# Antibody Fv variants against a Methanobrevibacter cofactor biosynthesis protein

## The target and its site

The target was a dinitrogenase iron-molybdenum cofactor biosynthesis domain-containing protein from Methanobrevibacter, possibly a single domain of it. The site spanned helices, strands and loops rich in acidic residues.

Target sequence: MRLAVASSDGKNVNLHFGKAKSIFIFDFDEEGNNKVFVEKRTVEFVLGQKHQWMKTLNTISDCDVVICVQAGFKSKFGIEESGLKLVEDEGPIDEVINRYIEHYKFMRNPL

Starting antibody Fv: VH: QVQLVQSGAEVKKPGSSVKVSCKASGGTFSSKIMHWVRQAPGQGLEWIGMIILNYGIANYNQKFKGRATITADKSTSTAYMELSSLRSEDTAVYYCARRSSPFSRLFAYWGQGTLVTVSS VL: QIQLTQSPSSLSASVGDRVTITCSASSSVFTLYWYQQKPGKAPKAWIYYTSKLASGVPSRFSGSGSGTDYTLTISSLQPEDFATYYCQQSFQRPYTFGGGTKVEIK

Predicted complex (target, then binder):
Amino acid sequence: MRLAVASSDGKNVNLHFGKAKSIFIFDFDEEGNNKVFVEKRTVEFVLGQKHQWMKTLNTISDCDVVICVQAGFKSKFGIEESGLKLVEDEGPIDEVINRYIEHYKFMRNPL
Amino acid sequence: QVQLVQSGAEVKKPGSSVKVSCKASGGTFSSKIMHWVRQAPGQGLEWIGMIILNYGIANYNQKFKGRATITADKSTSTAYMELSSLRSEDTAVYYCARRSSPFSRLFAYWGQGTLVTVSS
Amino acid sequence: QIQLTQSPSSLSASVGDRVTITCSASSSVFTLYWYQQKPGKAPKAWIYYTSKLASGVPSRFSGSGSGTDYTLTISSLQPEDFATYYCQQSFQRPYTFGGGTKVEIK
């Protein structure tokens, strides 16, 4: 499972999807364990060009989940149509990731 | 079930271009990403690149950047891979492939392959 | 890019033999994928996440490994298992495949 996290500083989830210039990539096994930091990716935005959210989507097309503060209506549909799960959350990356992973584990192994 | 149907075999001269098509049909999977992989005779597999079908956004293996162009027609669920400046080393079976689910990196669905022969 | 080296490149074995195929990565790949290919056919998904069998794969197949070193094992070779096996990494783009291991009848 590959998570993309929209962060300007590598410490906090603090960026909107369509404005995220940097994305931090993490891998987990199928059970949601064994976190591995993969890499930081840079999204190249061109001033005056439309569809900035499509450049972000292209940058993370190999990911399964994207975590950002917010995504606009068009980008929400684009993310879901590409087979990614959108998570809107904010705060310290480790806390945000742990909230999603606990949810993921619960959905796989409901009581 | 997803079905991937590719265009027929082609014979090309060095320096020319080839364009292979792959039409997706069936299945309930939401993923609309198409991958391209080739296999030279008696050789292993090589990833060329991928495209998001609905938006025409492509990513390439750097080895093919500048020669490969991956495009899509959203209305027909068809992806295309064009390779220019062909050489004998480009003789291969070209496959399109798709993932089984959003959470698996497994290429579960493959087209039948398209043989491209480059000979002088 | 991450290179995958398979060993051996080919082997001959008899029905009932235990077969082990190795895949070594030039850097850590976290998990590995395996494909089976028969002549004139597209590759088939075989093993994912290092050790999980794709749908319809017989239980005589197993996968193991971590970091850079991975194996595919066939506990008791059957006639339908004579094929070429490829490992694949999806950790970093470009995605890369091993050179293959051809399993032949002795």

Residues were numbered sequentially along each chain. All structures and outcomes were computational predictions, with no experimental check. Each design was made from, and compared with, the best so far, called the incumbent.

## The heavy-chain loops

Design 1 combined heavy-chain p.Met50Leu, p.Ile52Gln and p.Arg99His, and was predicted to be damaging. Heavy-chain Met50 had rested on target Ser61 and heavy-chain Ile52 on target Leu57 and Ser61, while heavy-chain Arg99 had formed a salt bridge with target Asp64. The variant could not be placed reliably, and no single mutation could be blamed.

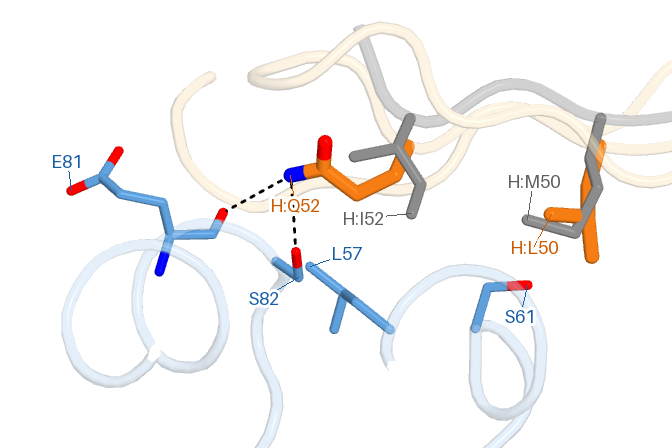
Heavy-chain p.Ile52Gln and p.Met50Leu, with old side chains in gray, new ones in orange, and target Leu57, Ser61, Glu81 and Ser82 in blue. These views use one predicted model apiece and draw its polar contacts as dashes; the text counts only contacts that most of the models share.

In design 2, heavy-chain p.Phe103Gly was predicted to be tolerated, leaving the incumbent in place. The ring had lain against target Met1 and Asp64. The new pose was uncertain, but the neutral result suggested that this side chain contributed little.

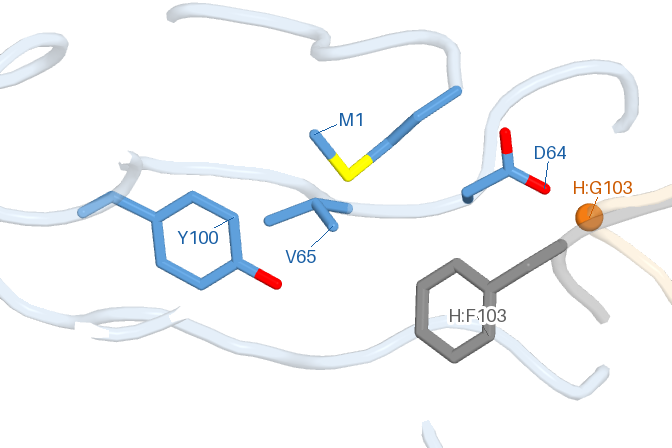
Heavy-chain p.Phe103Gly with target Met1, Asp64, Val65 and Tyr100.

Heavy-chain p.Arg105Asp, design 3, was predicted to be damaging. Although close to the positive target Arg2, the arginine had made a salt bridge with target Asp64 and a hydrogen bond to the backbone of target Asp62. No dependable pose emerged, but this acidic loop would plausibly repel an aspartate.

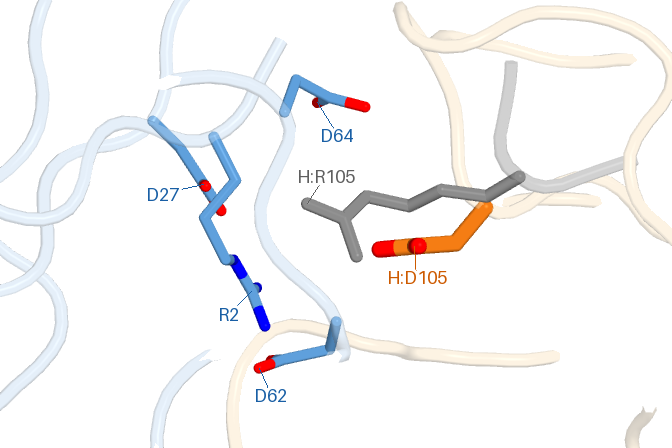
Heavy-chain p.Arg105Asp with target Arg2, Asp27, Asp62 and Asp64.

For design 4, heavy-chain p.Ile52Val with p.Phe103Arg, the prediction was damaging. One mutation shortened the side chain beside target Leu57 and Ser61, and the other put a charge where a ring had met target Met1 and Asp64. The complex was too uncertain to explain the result.

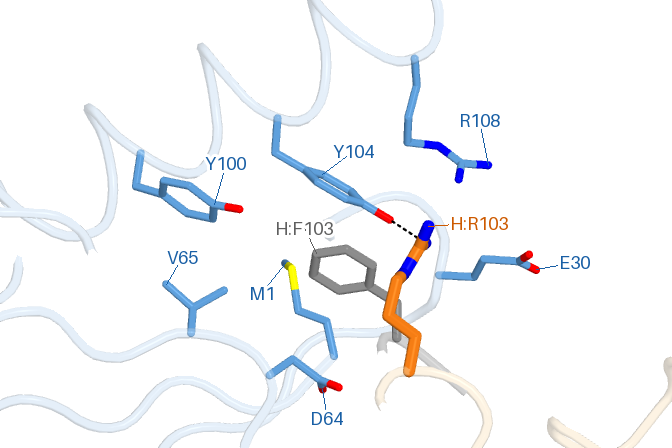
Heavy-chain p.Phe103Arg with target residues including Met1, Asp64, Tyr104 and Arg108.

## The target's strands and acidic loops

Design 5 paired light-chain p.Phe30Tyr with p.Gln92Arg and was predicted to be advantageous, becoming the incumbent. The phenylalanine had covered target Asp27, Phe28, Asp29, Asn34 and Val36, of which tyrosine kept only Val36. The glutamine had lacked a steady partner, whereas arginine hydrogen-bonded to the backbone of target Val38. That bond may have outweighed the lost packing, though neither mutation was tested alone.

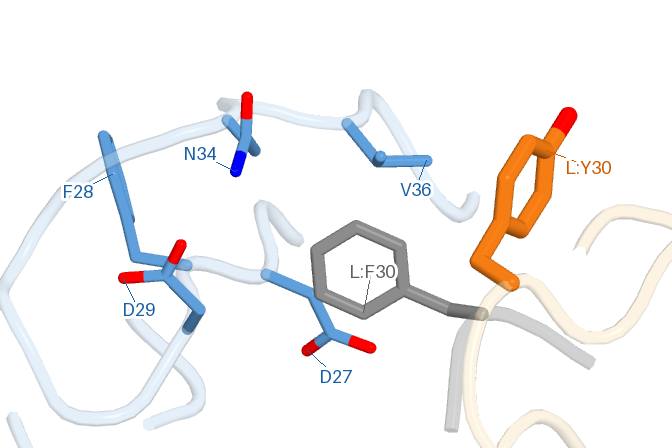
Light-chain p.Phe30Tyr with target Asp27, Phe28, Asp29, Asn34 and Val36.

Heavy-chain p.Arg105Lys and light-chain p.Tyr48Lys, together in design 6, were predicted to be severely damaging. The arginine had bonded to the backbone of target Asp62, and the framework tyrosine had grazed target Glu30. With no trustworthy pose, the cause stayed open: lysine may have been a poor substitute for arginine's branched hydrogen-bonding group, or the framework may have needed its ring.

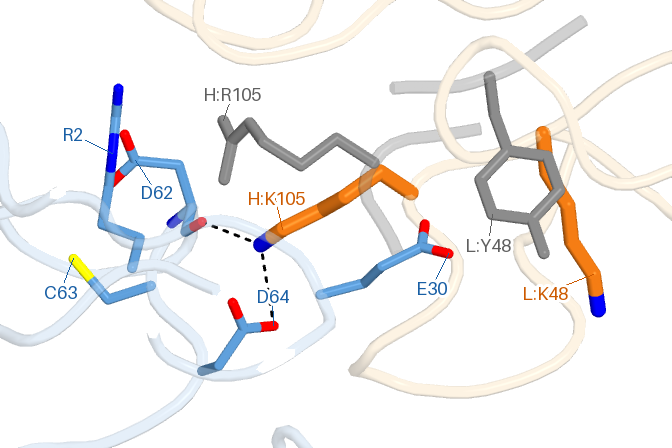
Heavy-chain p.Arg105Lys and light-chain p.Tyr48Lys with target Arg2, Glu30, Asp62, Cys63 and Asp64.

## CDR-H2 and the target's helices

In design 7, heavy-chain p.Tyr55Leu was predicted to be advantageous and was carried forward. Tyrosine had touched target Trp53, Met54 and Gly78 and hydrogen-bonded to target Glu81. Leucine settled against Gly78 and Glu81, heavy-chain Asn54 gained packing with that glutamate, and heavy-chain Phe103 left target Asp64. The smaller side chain may have seated the loop better on the helix.

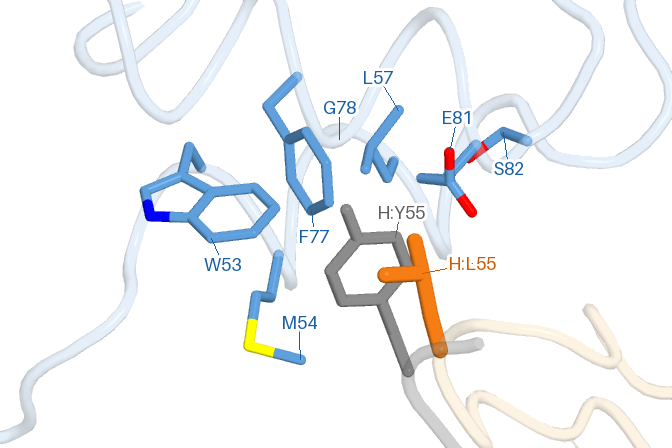
Heavy-chain p.Tyr55Leu with target residues including Trp53, Met54, Gly78 and Glu81.

Design 8, heavy-chain p.Ile57Thr, was predicted to be damaging. Isoleucine had packed against target Met54 and Asn58, which threonine scarcely reached. This helical surface appeared to prefer the larger, nonpolar side chain.

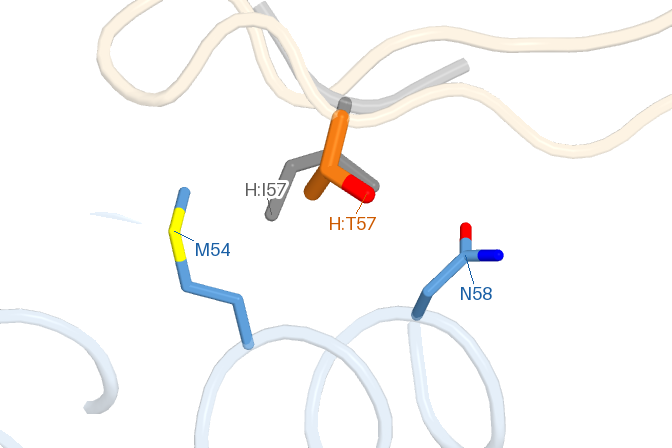
Heavy-chain p.Ile57Thr with target Met54 and Asn58.

## The light-chain loops and heavy-chain contacts

Light-chain p.Arg93Leu was predicted to be advantageous, making design 9 the incumbent. Arginine had hydrogen-bonded to target Ser61 and the backbone of target Thr59 and formed a salt bridge with target Asp62, but it also lay near target Arg41. Leucine kept only the packing against Asp62, which heavy-chain Met50 now joined. Relief of charge repulsion may have more than repaid the lost polar bonds.

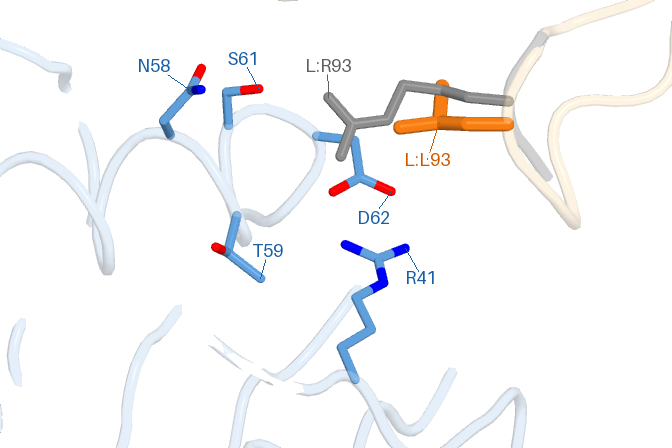
Light-chain p.Arg93Leu with target Arg41, Asn58, Thr59, Ser61 and Asp62.

Design 10 introduced light-chain p.Lys52Tyr and p.Phe91Trp, a pair predicted to be strongly damaging. The lysine's salt bridges with target Glu30 and Glu31 gave way to faint contact. Tryptophan kept the phenylalanine's contacts with target Arg2, Val36 and Val38 and added target Asp27, while heavy-chain Met50 lost target Asp62. The missing salt bridges were a plausible cause, but the bulkier ring could not be excluded.

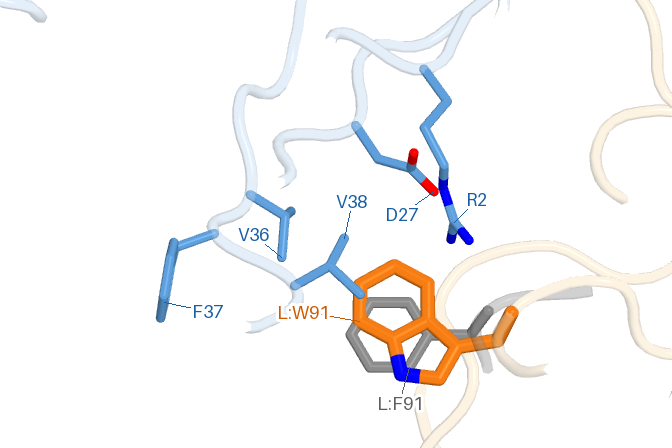
Light-chain p.Phe91Trp with target Arg2, Asp27, Val36, Phe37 and Val38.

Heavy-chain p.Asn54Ile and p.Phe103Ser joined light-chain p.Lys52Arg in design 11, which was predicted to be severely damaging. Isoleucine still touched target Glu81 but lacked the asparagine's hydrogen bond to it. Serine only brushed target Asp64, where the ring had packed against target Met1, Asp64 and Tyr104. Arginine preserved the lysine's salt bridges but approached the like-charged target Arg108. Elsewhere, heavy-chain Met50 and Leu55 lost their respective packing with target Asp62 and Glu81, and light-chain Tyr49 lost a hydrogen bond to the backbone of target Met1. The cost could not be divided among the mutations.

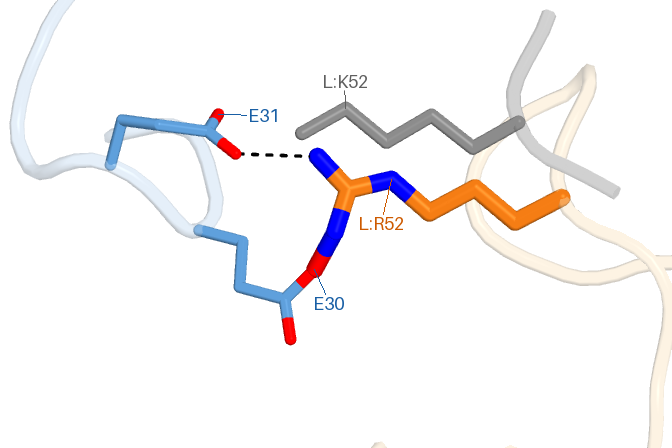
Light-chain p.Lys52Arg with target Glu30 and Glu31.

## CDR-L1, CDR-L3 and the surface around target Val36

For light-chain p.Tyr30Lys, design 12, the prediction was damaging. Both side chains met target Val36, but heavy-chain Phe103 lost contact with target Tyr104, as did light-chain Tyr49 with target Asp29. A flexible, charged chain perhaps supported the interface less well than a ring, despite the acidic residues nearby.

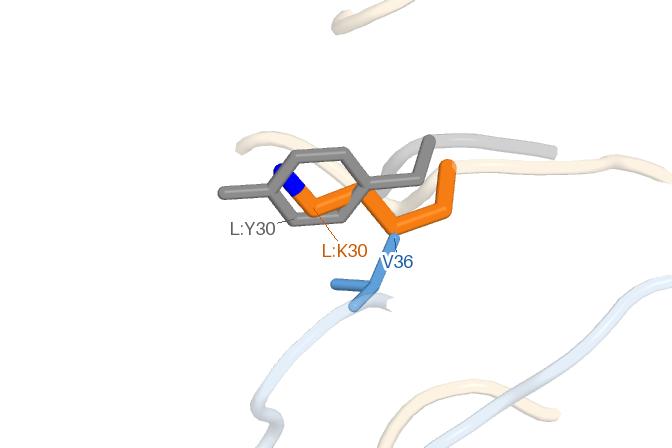
Light-chain p.Tyr30Lys with target Val36.

Design 13 carried light-chain p.Tyr30Phe, p.Ser90Asp and p.Arg92Leu; it was predicted to be advantageous and became the incumbent. The restored phenylalanine spread from target Val36 back across Asp27, Phe28, Asp29 and Asn34. Where serine had only skimmed target Arg2, aspartate hydrogen-bonded to it through its own backbone. Leucine gave up the arginine's bond to the backbone of target Val38 and its salt bridge with target Glu39. Light-chain Lys52 gained packing against target Glu30, and heavy-chain Arg99 lost its salt bridge with target Asp64. The gain could be credited only to the combination.

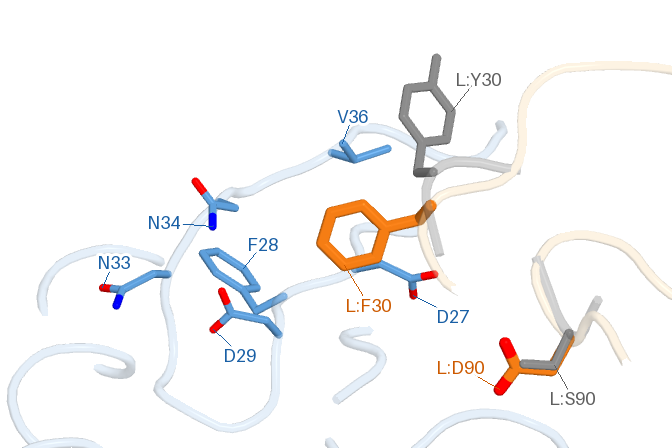
Light-chain p.Tyr30Phe and p.Ser90Asp with target Asp27, Phe28, Asp29, Asn33, Asn34 and Val36.

In design 14, light-chain p.Phe91Asp was predicted to be highly damaging. The ring had covered target Val36 and Val38, with its backbone bonded to target Arg2. The variant gave no reliable pose, but a carboxylate was probably a poor match for those nonpolar valines.

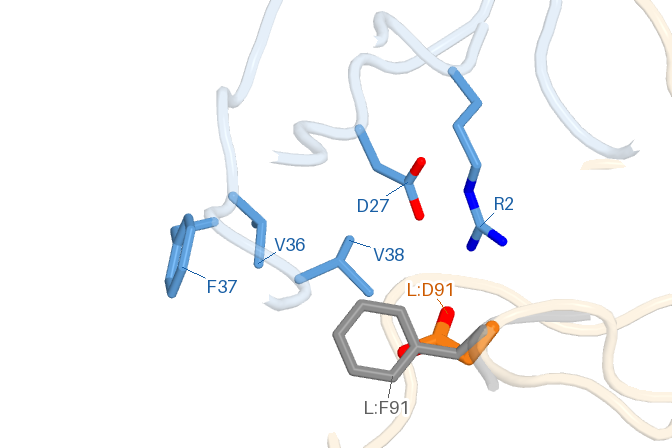
Light-chain p.Phe91Asp with target Arg2, Asp27, Val36, Phe37 and Val38.

Light-chain p.Phe30Leu, design 15, was predicted to be damaging. Leucine retained target Asp27, Phe28 and Val36 but lost Asp29 and Asn34. Hydrophobicity alone apparently could not replace the broad, flat ring.

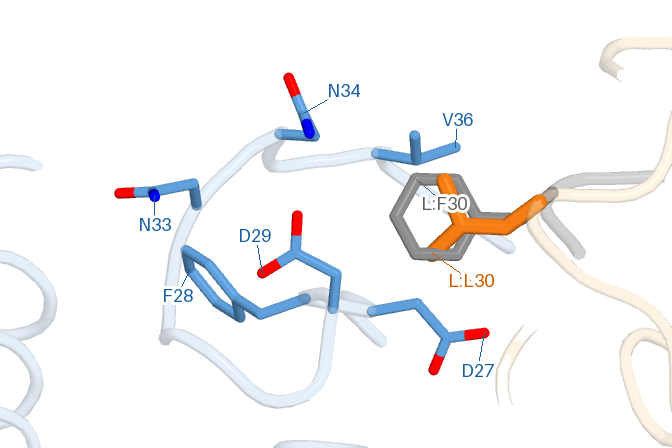
Light-chain p.Phe30Leu with target Asp27, Phe28, Asp29, Asn33, Asn34 and Val36.

## CDR-H3 and the surface around target Glu30

Design 16, heavy-chain p.Phe103Ser, was predicted to be tolerated, and the incumbent stayed. Packing against target Met1 and Tyr104 dwindled to glancing contact with them and with target Glu30. As with glycine, the neutral outcome implied that the ring was dispensable.

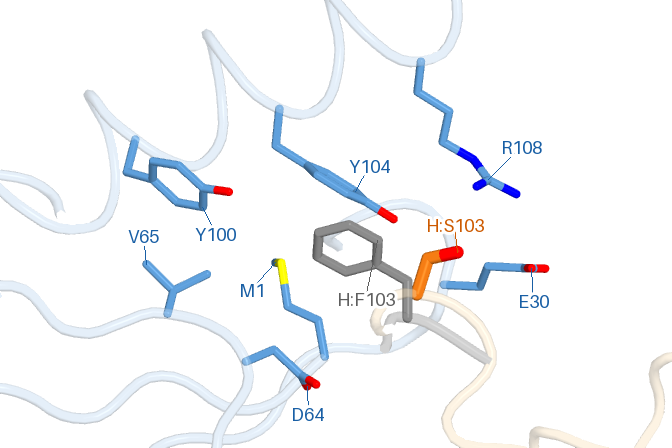
Heavy-chain p.Phe103Ser with target residues including Met1, Glu30 and Tyr104.

Heavy-chain p.Phe103Ile with light-chain p.Phe30Tyr and p.Lys52Asn made design 17, predicted to be damaging. Isoleucine met target Glu30 in place of Met1 and Tyr104, and tyrosine again kept only target Val36. Asparagine exchanged the salt bridges with target Glu30 and Glu31 for a hydrogen bond to Glu30. Lost charge pairing and narrower ring contact may both have contributed, though neither was isolated.

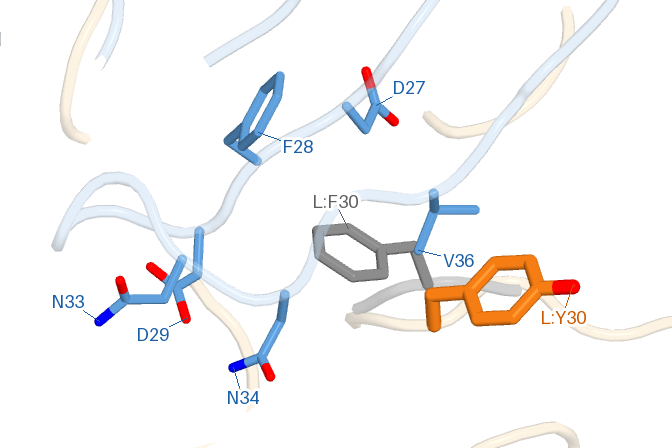
Light-chain p.Phe30Tyr with target Asp27, Phe28, Asp29, Asn33, Asn34 and Val36.

## The whole interface

Design 13 was the best overall, predicted to be far better than the start, with a confidently modelled interface. It carried heavy-chain p.Tyr55Leu and light-chain p.Ser90Asp, p.Gln92Leu and p.Arg93Leu.

Final sequence: VH: QVQLVQSGAEVKKPGSSVKVSCKASGGTFSSKIMHWVRQAPGQGLEWIGMIILNLGIANYNQKFKGRATITADKSTSTAYMELSSLRSEDTAVYYCARRSSPFSRLFAYWGQGTLVTVSS VL: QIQLTQSPSSLSASVGDRVTITCSASSSVFTLYWYQQKPGKAPKAWIYYTSKLASGVPSRFSGSGSGTDYTLTISSLQPEDFATYYCQQDFLLPYTFGGGTKVEIK

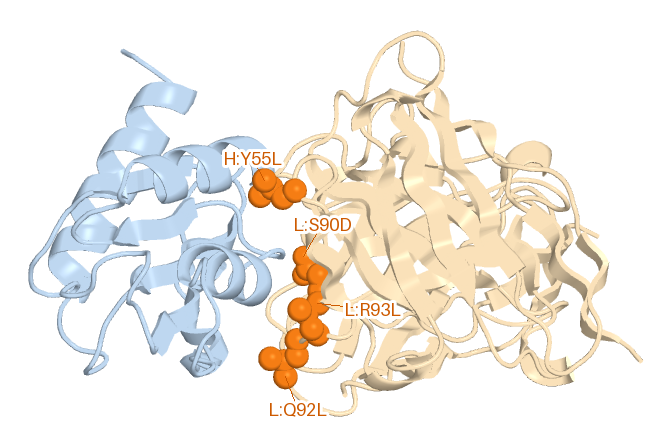
The final complex, with the target in pale blue, the binder in pale orange and side chains differing from the start as orange spheres.

Over the target's strands, the predictions favored aromatic rings: light-chain Phe91 on target Val36 and Val38, and light-chain Phe30 reaching from target Val36 into the neighboring loop. On the helices they favored aliphatic side chains, with heavy-chain Leu55 at target Gly78 and Glu81 and heavy-chain Ile57 at target Met54 and Asn58. At light-chain position 93, near target Arg41, leucine was preferred to arginine.

The acidic loops appeared to suit positive partners: heavy-chain Arg105 for target Asp62 and Asp64, and light-chain Lys52 for target Glu30 and Glu31. Support for that lysine, and for the hydrogen bond from heavy-chain Asn54 to target Glu81, came only from combined mutations. Heavy-chain position 103 accepted small residues. The predictions disfavored aspartate at light-chain 91 or heavy-chain 105, lysine or leucine at light-chain 30, and the smaller, polar threonine at heavy-chain 57.